Side-chain changes in a minibinder against the arginine repressor

The target is a bacterial arginine repressor.

Target sequence: MGKKLEEIQKRHSLIKSIITSQEVFNQTQLGKLLKSKGIKVTQATLSRDLNELGVVRVPTSKGLVYQINQEGGEGALKNYIAEEVLAIESNECLILVKTFLGRAQGVAVQIDRENLPDVLGTIAGDDTIIVVPKSTKNIKKVIEELKTLLGIEK

Starting binder sequence: SPRILREEEELLKKQAKRYRMKSATVREVSARRGIYEIDLEFEEKVSKHLIPTLVKNIIFGLARIIQRNLNRPVDATTKTDGRKVRIRLQAQ

Co-folded model of the target and the binder:
Amino acid sequence: MGKKLEEIQKRHSLIKSIITSQEVFNQTQLGKLLKSKGIKVTQATLSRDLNELGVVRVPTSKGLVYQINQEGGEGALKNYIAEEVLAIESNECLILVKTFLGRAQGVAVQIDRENLPDVLGTIAGDDTIIVVPKSTKNIKKVIEELKTLLGIEK
Amino acid sequence: SPRILREEEELLKKQAKRYRMKSATVREVSARRGIYEIDLEFEEKVSKHLIPTLVKNIIFGLARIIQRNLNRPVDATTKTDGRKVRIRLQAQ
């Protein structure tokens, strides 16, 4: 492997690490972050790097933020379960956590592991989890606990 | 290319069960400017906090096509109206 290819691979790795660990809004900001970690590159090189890495800006409440397709990401900095949860709903007695198909069991395991004090237990299907509260009086509290546990922002 | 657009639309339709979608369509607004729209309709209203996750789970296939064809960065923006979500991919 040539020395130049290793430098590119190291730079690409760092770019991925930066944009997955914090909110980055533009190339100027990314360049400053790279420089602070010892890598100096032109804006033209950064633009090519972002295109090669398949980086896209997507909307957030604070503006457009760089994102990369996370499939195969090694820095499995917690794959926040929020990305698998579609909704949390309830009636007077039970709470439903809706997930992507095939993800409910993994989410339910995470809920059970936390041993939340106001939760009796869970039952998971393929895309739905029934969460049973210890008391119907605590449903709103349990929903907030679930949102916190699952990394869901309001 | 109409064939590549159709392939991407078919991938979105295969994901329809996973995301509880009623429908998904992909439209080419301007090939020259690299503007594409994905129109999604869901069975129920989509909570606002889920939009960023939804977007990043479904856009990268089409975004890669645009990026490779035009060699330009792509931004994704969204508009939501109840059960409908429109994602606009635009080359810069």

All structures and binding outcomes here are computed predictions, and none has been measured.

The first design makes the change A76S in the starting binder, our initial incumbent. Ala76, on strand 3, rests against target Val58 and forms a backbone hydrogen bond with target Arg57. In the prediction, A76S appears detrimental to binding. The variant cannot be placed reliably on the target, perhaps because a hydroxyl suits the nonpolar valine poorly.

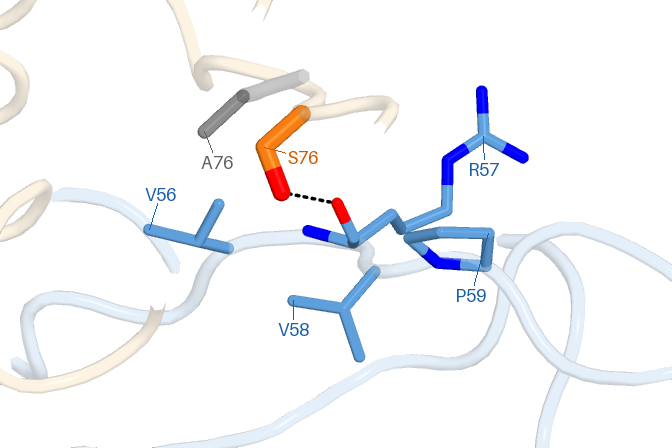
A76S beside target Val56, Arg57, Val58 and Pro59, with the old side chain gray, the new one orange and target residues blue. Throughout, dashed lines are the polar contacts of just the one model drawn; the text follows the consensus of the predictions, so the two can differ.

A76E gives the same alanine's place beside target Val58 to glutamate. Against the target, this form is predicted to perform worse than the incumbent. Again no dependable pose emerges. Both results suggest that this strand pairing prefers a small, nonpolar side chain.

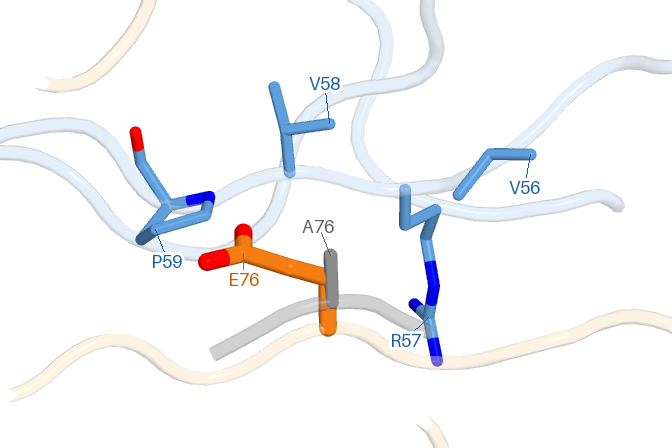
A76E laid onto the earlier pose, near target Val56, Arg57, Val58 and Pro59.

R18E reverses a charge on helix 1, where Arg18 lies near the similarly charged target Arg103. With R18E, the binder is expected to rank alongside the incumbent. Glu18 only grazes target Leu101 and Arg103, so relieving the repulsion seems to matter little. The change is not kept.

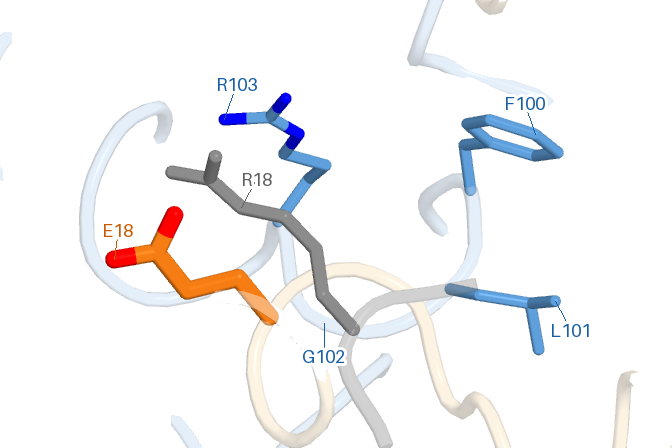
R18E near target Phe100, Leu101, Gly102 and Arg103.

N71Q lengthens a binder loop residue that just brushes target Asn51. Predicted binding after N71Q is about the same. Gln71 hydrogen bonds to that asparagine, but losses elsewhere, including the salt bridge from binder Arg20 to target Asp127, may offset the gain.

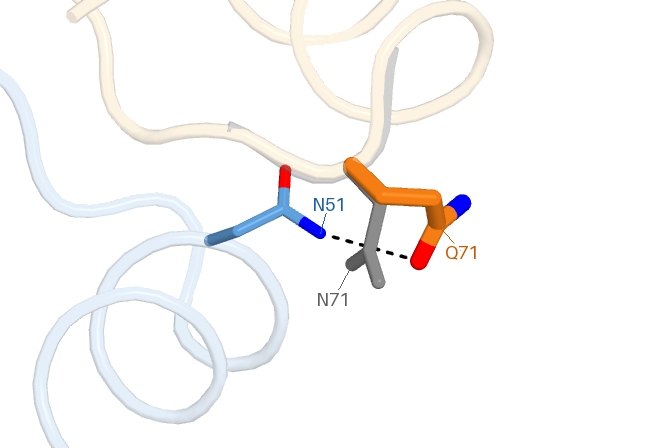
N71Q near target Asn51, with the old binder laid onto the new pose.

N71D instead puts an acid at this light contact with target Asn51. Computed scoring places it level with the incumbent. Asp71 also hydrogen bonds to that residue, so a new hydrogen bond need not bring an advantage. The binder keeps Asn71.

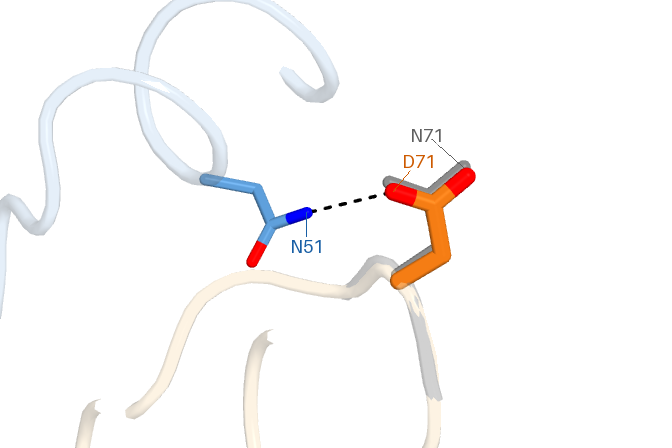
N71D near target Asn51, with the old binder laid onto the new pose.

K56E reverses the charge of Lys56 on helix 2, which forms a salt bridge with target Glu83. Introducing K56E is expected to lower binding. The variant has no trustworthy pose, plausibly because an attraction has become a repulsion between acids.

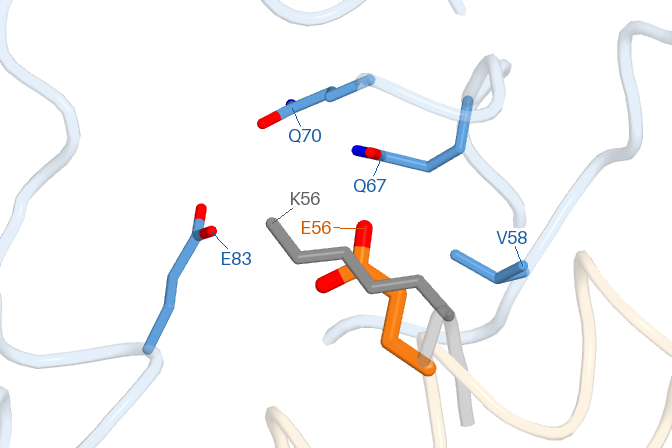
K56E laid onto the earlier pose, near target Val58, Gln67, Gln70 and Glu83.

E9R alters Glu9 on helix 1, which has no lasting contact with the target. In the model, E9R appears beneficial to binding, and this design becomes the incumbent. Arg9 has no steady partner either, but the pose shifts. Binder Arg18 leaves target Arg103, binder Arg20 loses target Asp127, and binder Val55 loses target Val58. These contacts do not readily explain the gain.

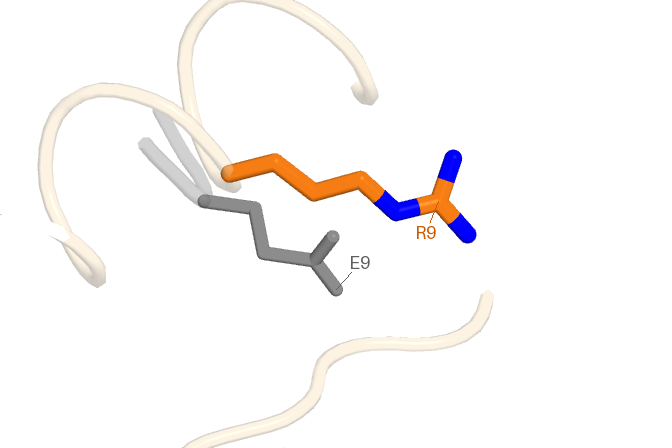
E9R with the old binder laid onto the new pose and no target residue close enough to draw.

Y19F removes the hydroxyl from Tyr19 on helix 1, which now skims target Thr148 and Leu149. The Y19F form is predicted to perform on a par with the incumbent. The pose moves again, bringing Phe19 against target Leu77 and binder Leu50 against target Tyr80. This looks like an even trade of contacts, and Tyr19 stays.

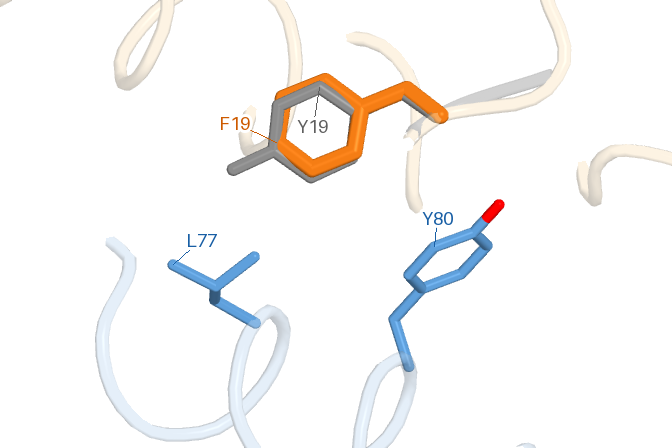
Y19F near target Leu77 and Tyr80, with the old binder laid onto the new pose.

R64E replaces Arg64 on helix 2, a hydrogen bond donor to the backbone of target Asn51. With R64E, the binder is predicted to rank alongside the incumbent. Glu64 finds no stable partner, but in a shifted pose binder Arg20 hydrogen bonds to target Thr148 and binder Leu50 meets target Glu114, which may compensate. Arg64 is retained.

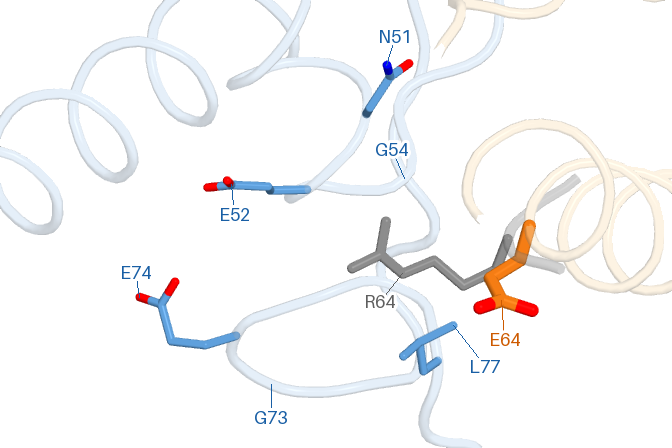
R64E with nearby target residues including Asn51, Glu52 and Gly54.

V74P puts proline into strand 3, where Val74 shares a backbone hydrogen bond with target Arg57. Modelled binding after V74P is far weaker. No reliable complex is obtained. Proline lacks an amide hydrogen and restricts the backbone, so it probably disrupts the pairing of binder and target strands.

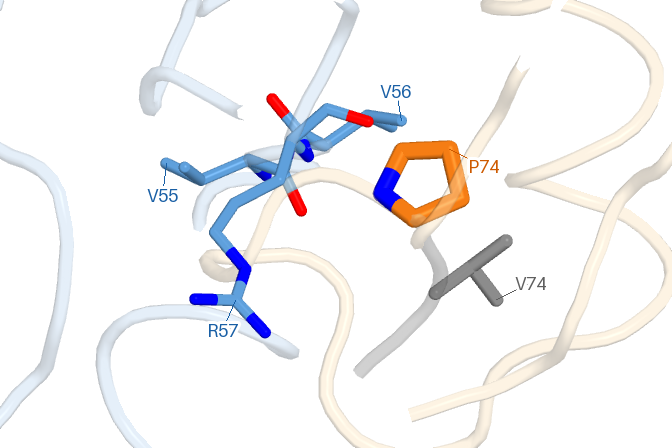
V74P laid onto the earlier pose, beside target Val55, Val56 and Arg57.

N57R changes the binder's Asn57, a helix 2 residue without a consistent target contact. Computed scoring places N57R above the incumbent, and it is carried forward with E9R. The new arginine hydrogen bonds to the backbone of target Leu149, while binder Leu50 settles against target Glu114. The longer side chain probably spans a gap that asparagine cannot.

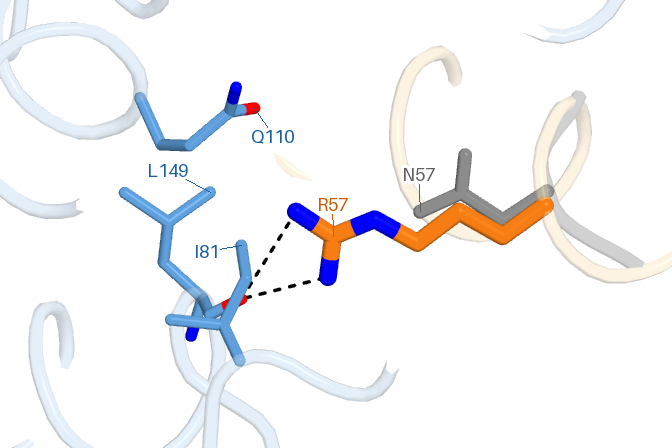
N57R near target Ile81, Gln110 and Leu149.

L62G removes the side chain of Leu62 on helix 2, which does not steadily touch the target. Introducing L62G is predicted to raise binding, making E9R/N57R/L62G the incumbent. Gly62 makes no lasting contact either, although binder Arg20 now lies against target Glu153. Glycine usually destabilizes helices, and the reason for this apparently indirect gain is unclear.

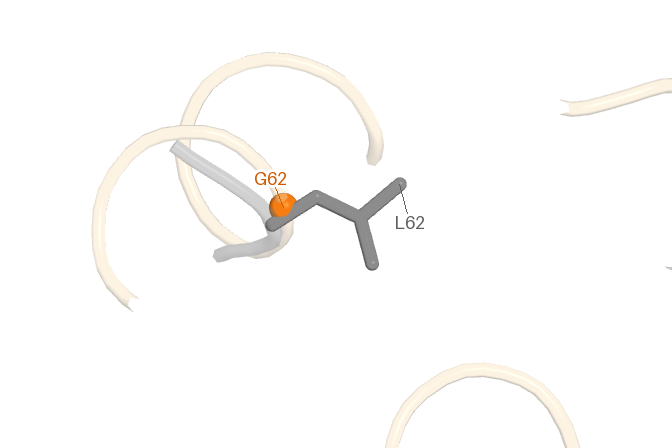
L62G, with no target residue near enough to show.

K84R exchanges one basic residue for another on strand 4, where Lys84 has no regular target partner. By prediction, K84R appears inconsequential for binding and is not adopted. Arg84 also lacks a partner, and conserving charge away from the interface presumably disturbs little.

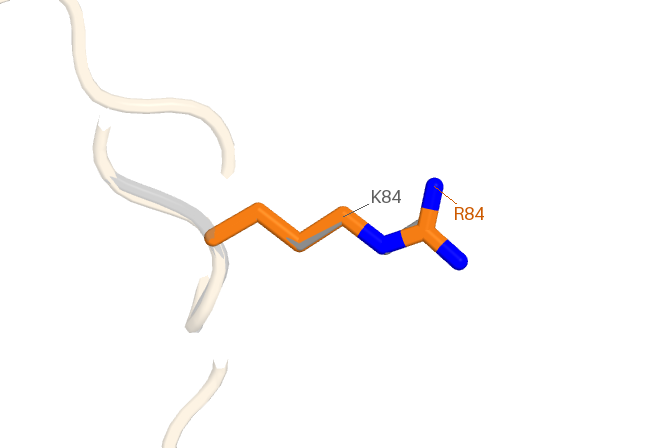
K84R, with no target residue within drawing range.

K14E reverses the charge of Lys14 on helix 1, also without a persistent target contact. The K14E form is predicted to perform worse than the incumbent. Glu14 remains unengaged, but binder Tyr19 loses target Gly151, and binder Arg20 trades hydrogen bonds to the backbone of target Ile152 and Glu153 for a salt bridge with target Glu144. The change may indirectly loosen the hold on the target's tail.

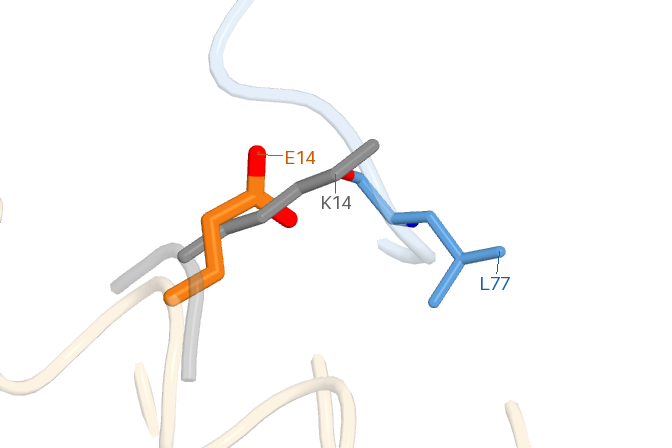
K14E near target Leu77.

E43K reverses the charge of Glu43, a binder loop residue with no sustained target contact. With E43K, the binder is expected to rank alongside the incumbent, which stays. Lys43 gains no partner. Binder Arg20 swaps a hydrogen bond to the backbone of target Glu153 for one to target Thr148, seemingly at little cost.

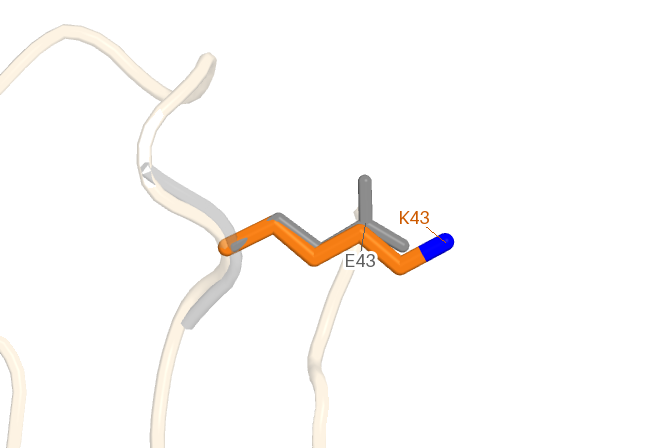
E43K, with no target residue close enough to appear.

T53N replaces Thr53 on helix 2, which both presses against and hydrogen bonds to target Glu114. Predicted binding after T53N is weaker. Asn53 holds no steady contact, and binder Tyr19 and Arg20 lose their packing against target Gly151 and Glu153, respectively. Threonine's compact pairing of hydroxyl and methyl probably offers a fit that an amide cannot match.

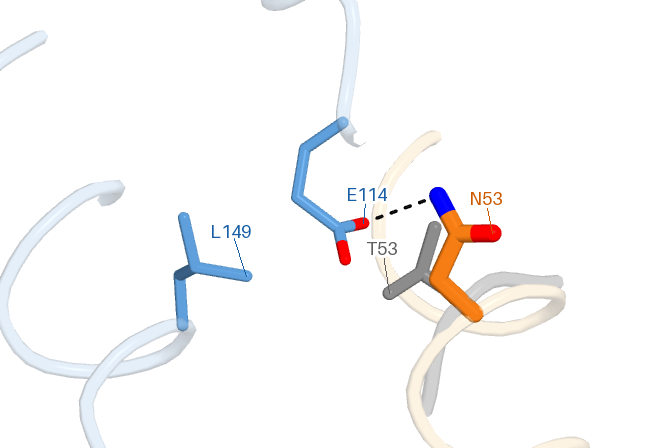
T53N near target Glu114 and Leu149.

The best design overall is E9R/N57R/L62G, which has a confidently modelled interface and ranks far above the starting binder in predicted binding.

Final binder sequence: SPRILREERELLKKQAKRYRMKSATVREVSARRGIYEIDLEFEEKVSKHLIPTLVKRIIFGGARIIQRNLNRPVDATTKTDGRKVRIRLQAQ

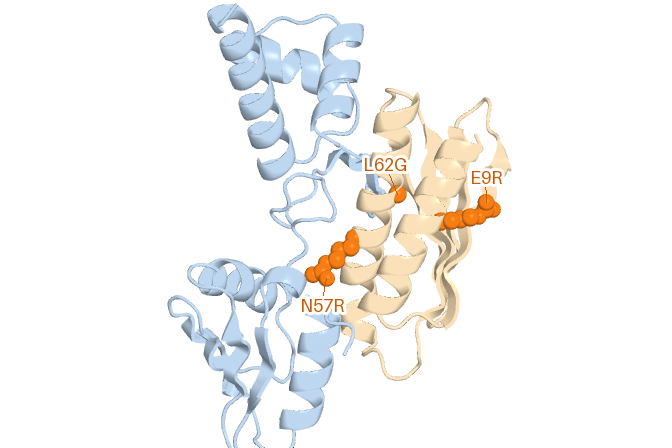
The final complex, with the target pale blue, the binder pale orange and side chains that differ from the start as orange spheres.

The predictions favor a binder whose strand 3 pairs with the backbone of target Arg57 through Val74 and Ala76, while binder Asp75 forms a salt bridge to that arginine. Position 74 appears to need a residue compatible with strand pairing, and position 76 a small, nonpolar one.

On helix 2, they favor Thr53 against target Glu114 and a long, basic residue at position 57, whose arginine reaches target Glu71 and the Leu149 backbone in the final model. Binder Lys56, initially paired with target Glu83, ends up hydrogen bonded to target Gln67. Binder Leu50 and Phe60 supply nonpolar packing around target Leu149 and Val56, respectively, although neither is varied here. Binder residues 17 to 20 hold the target's tail from Gly151 to Glu153.

The predictions also favor Arg9 and Gly62 in the binder, for reasons the contacts leave open. They argue against serine or glutamate at binder position 76, glutamate at 14 or 56, asparagine at 53 and, most strongly, proline at 74.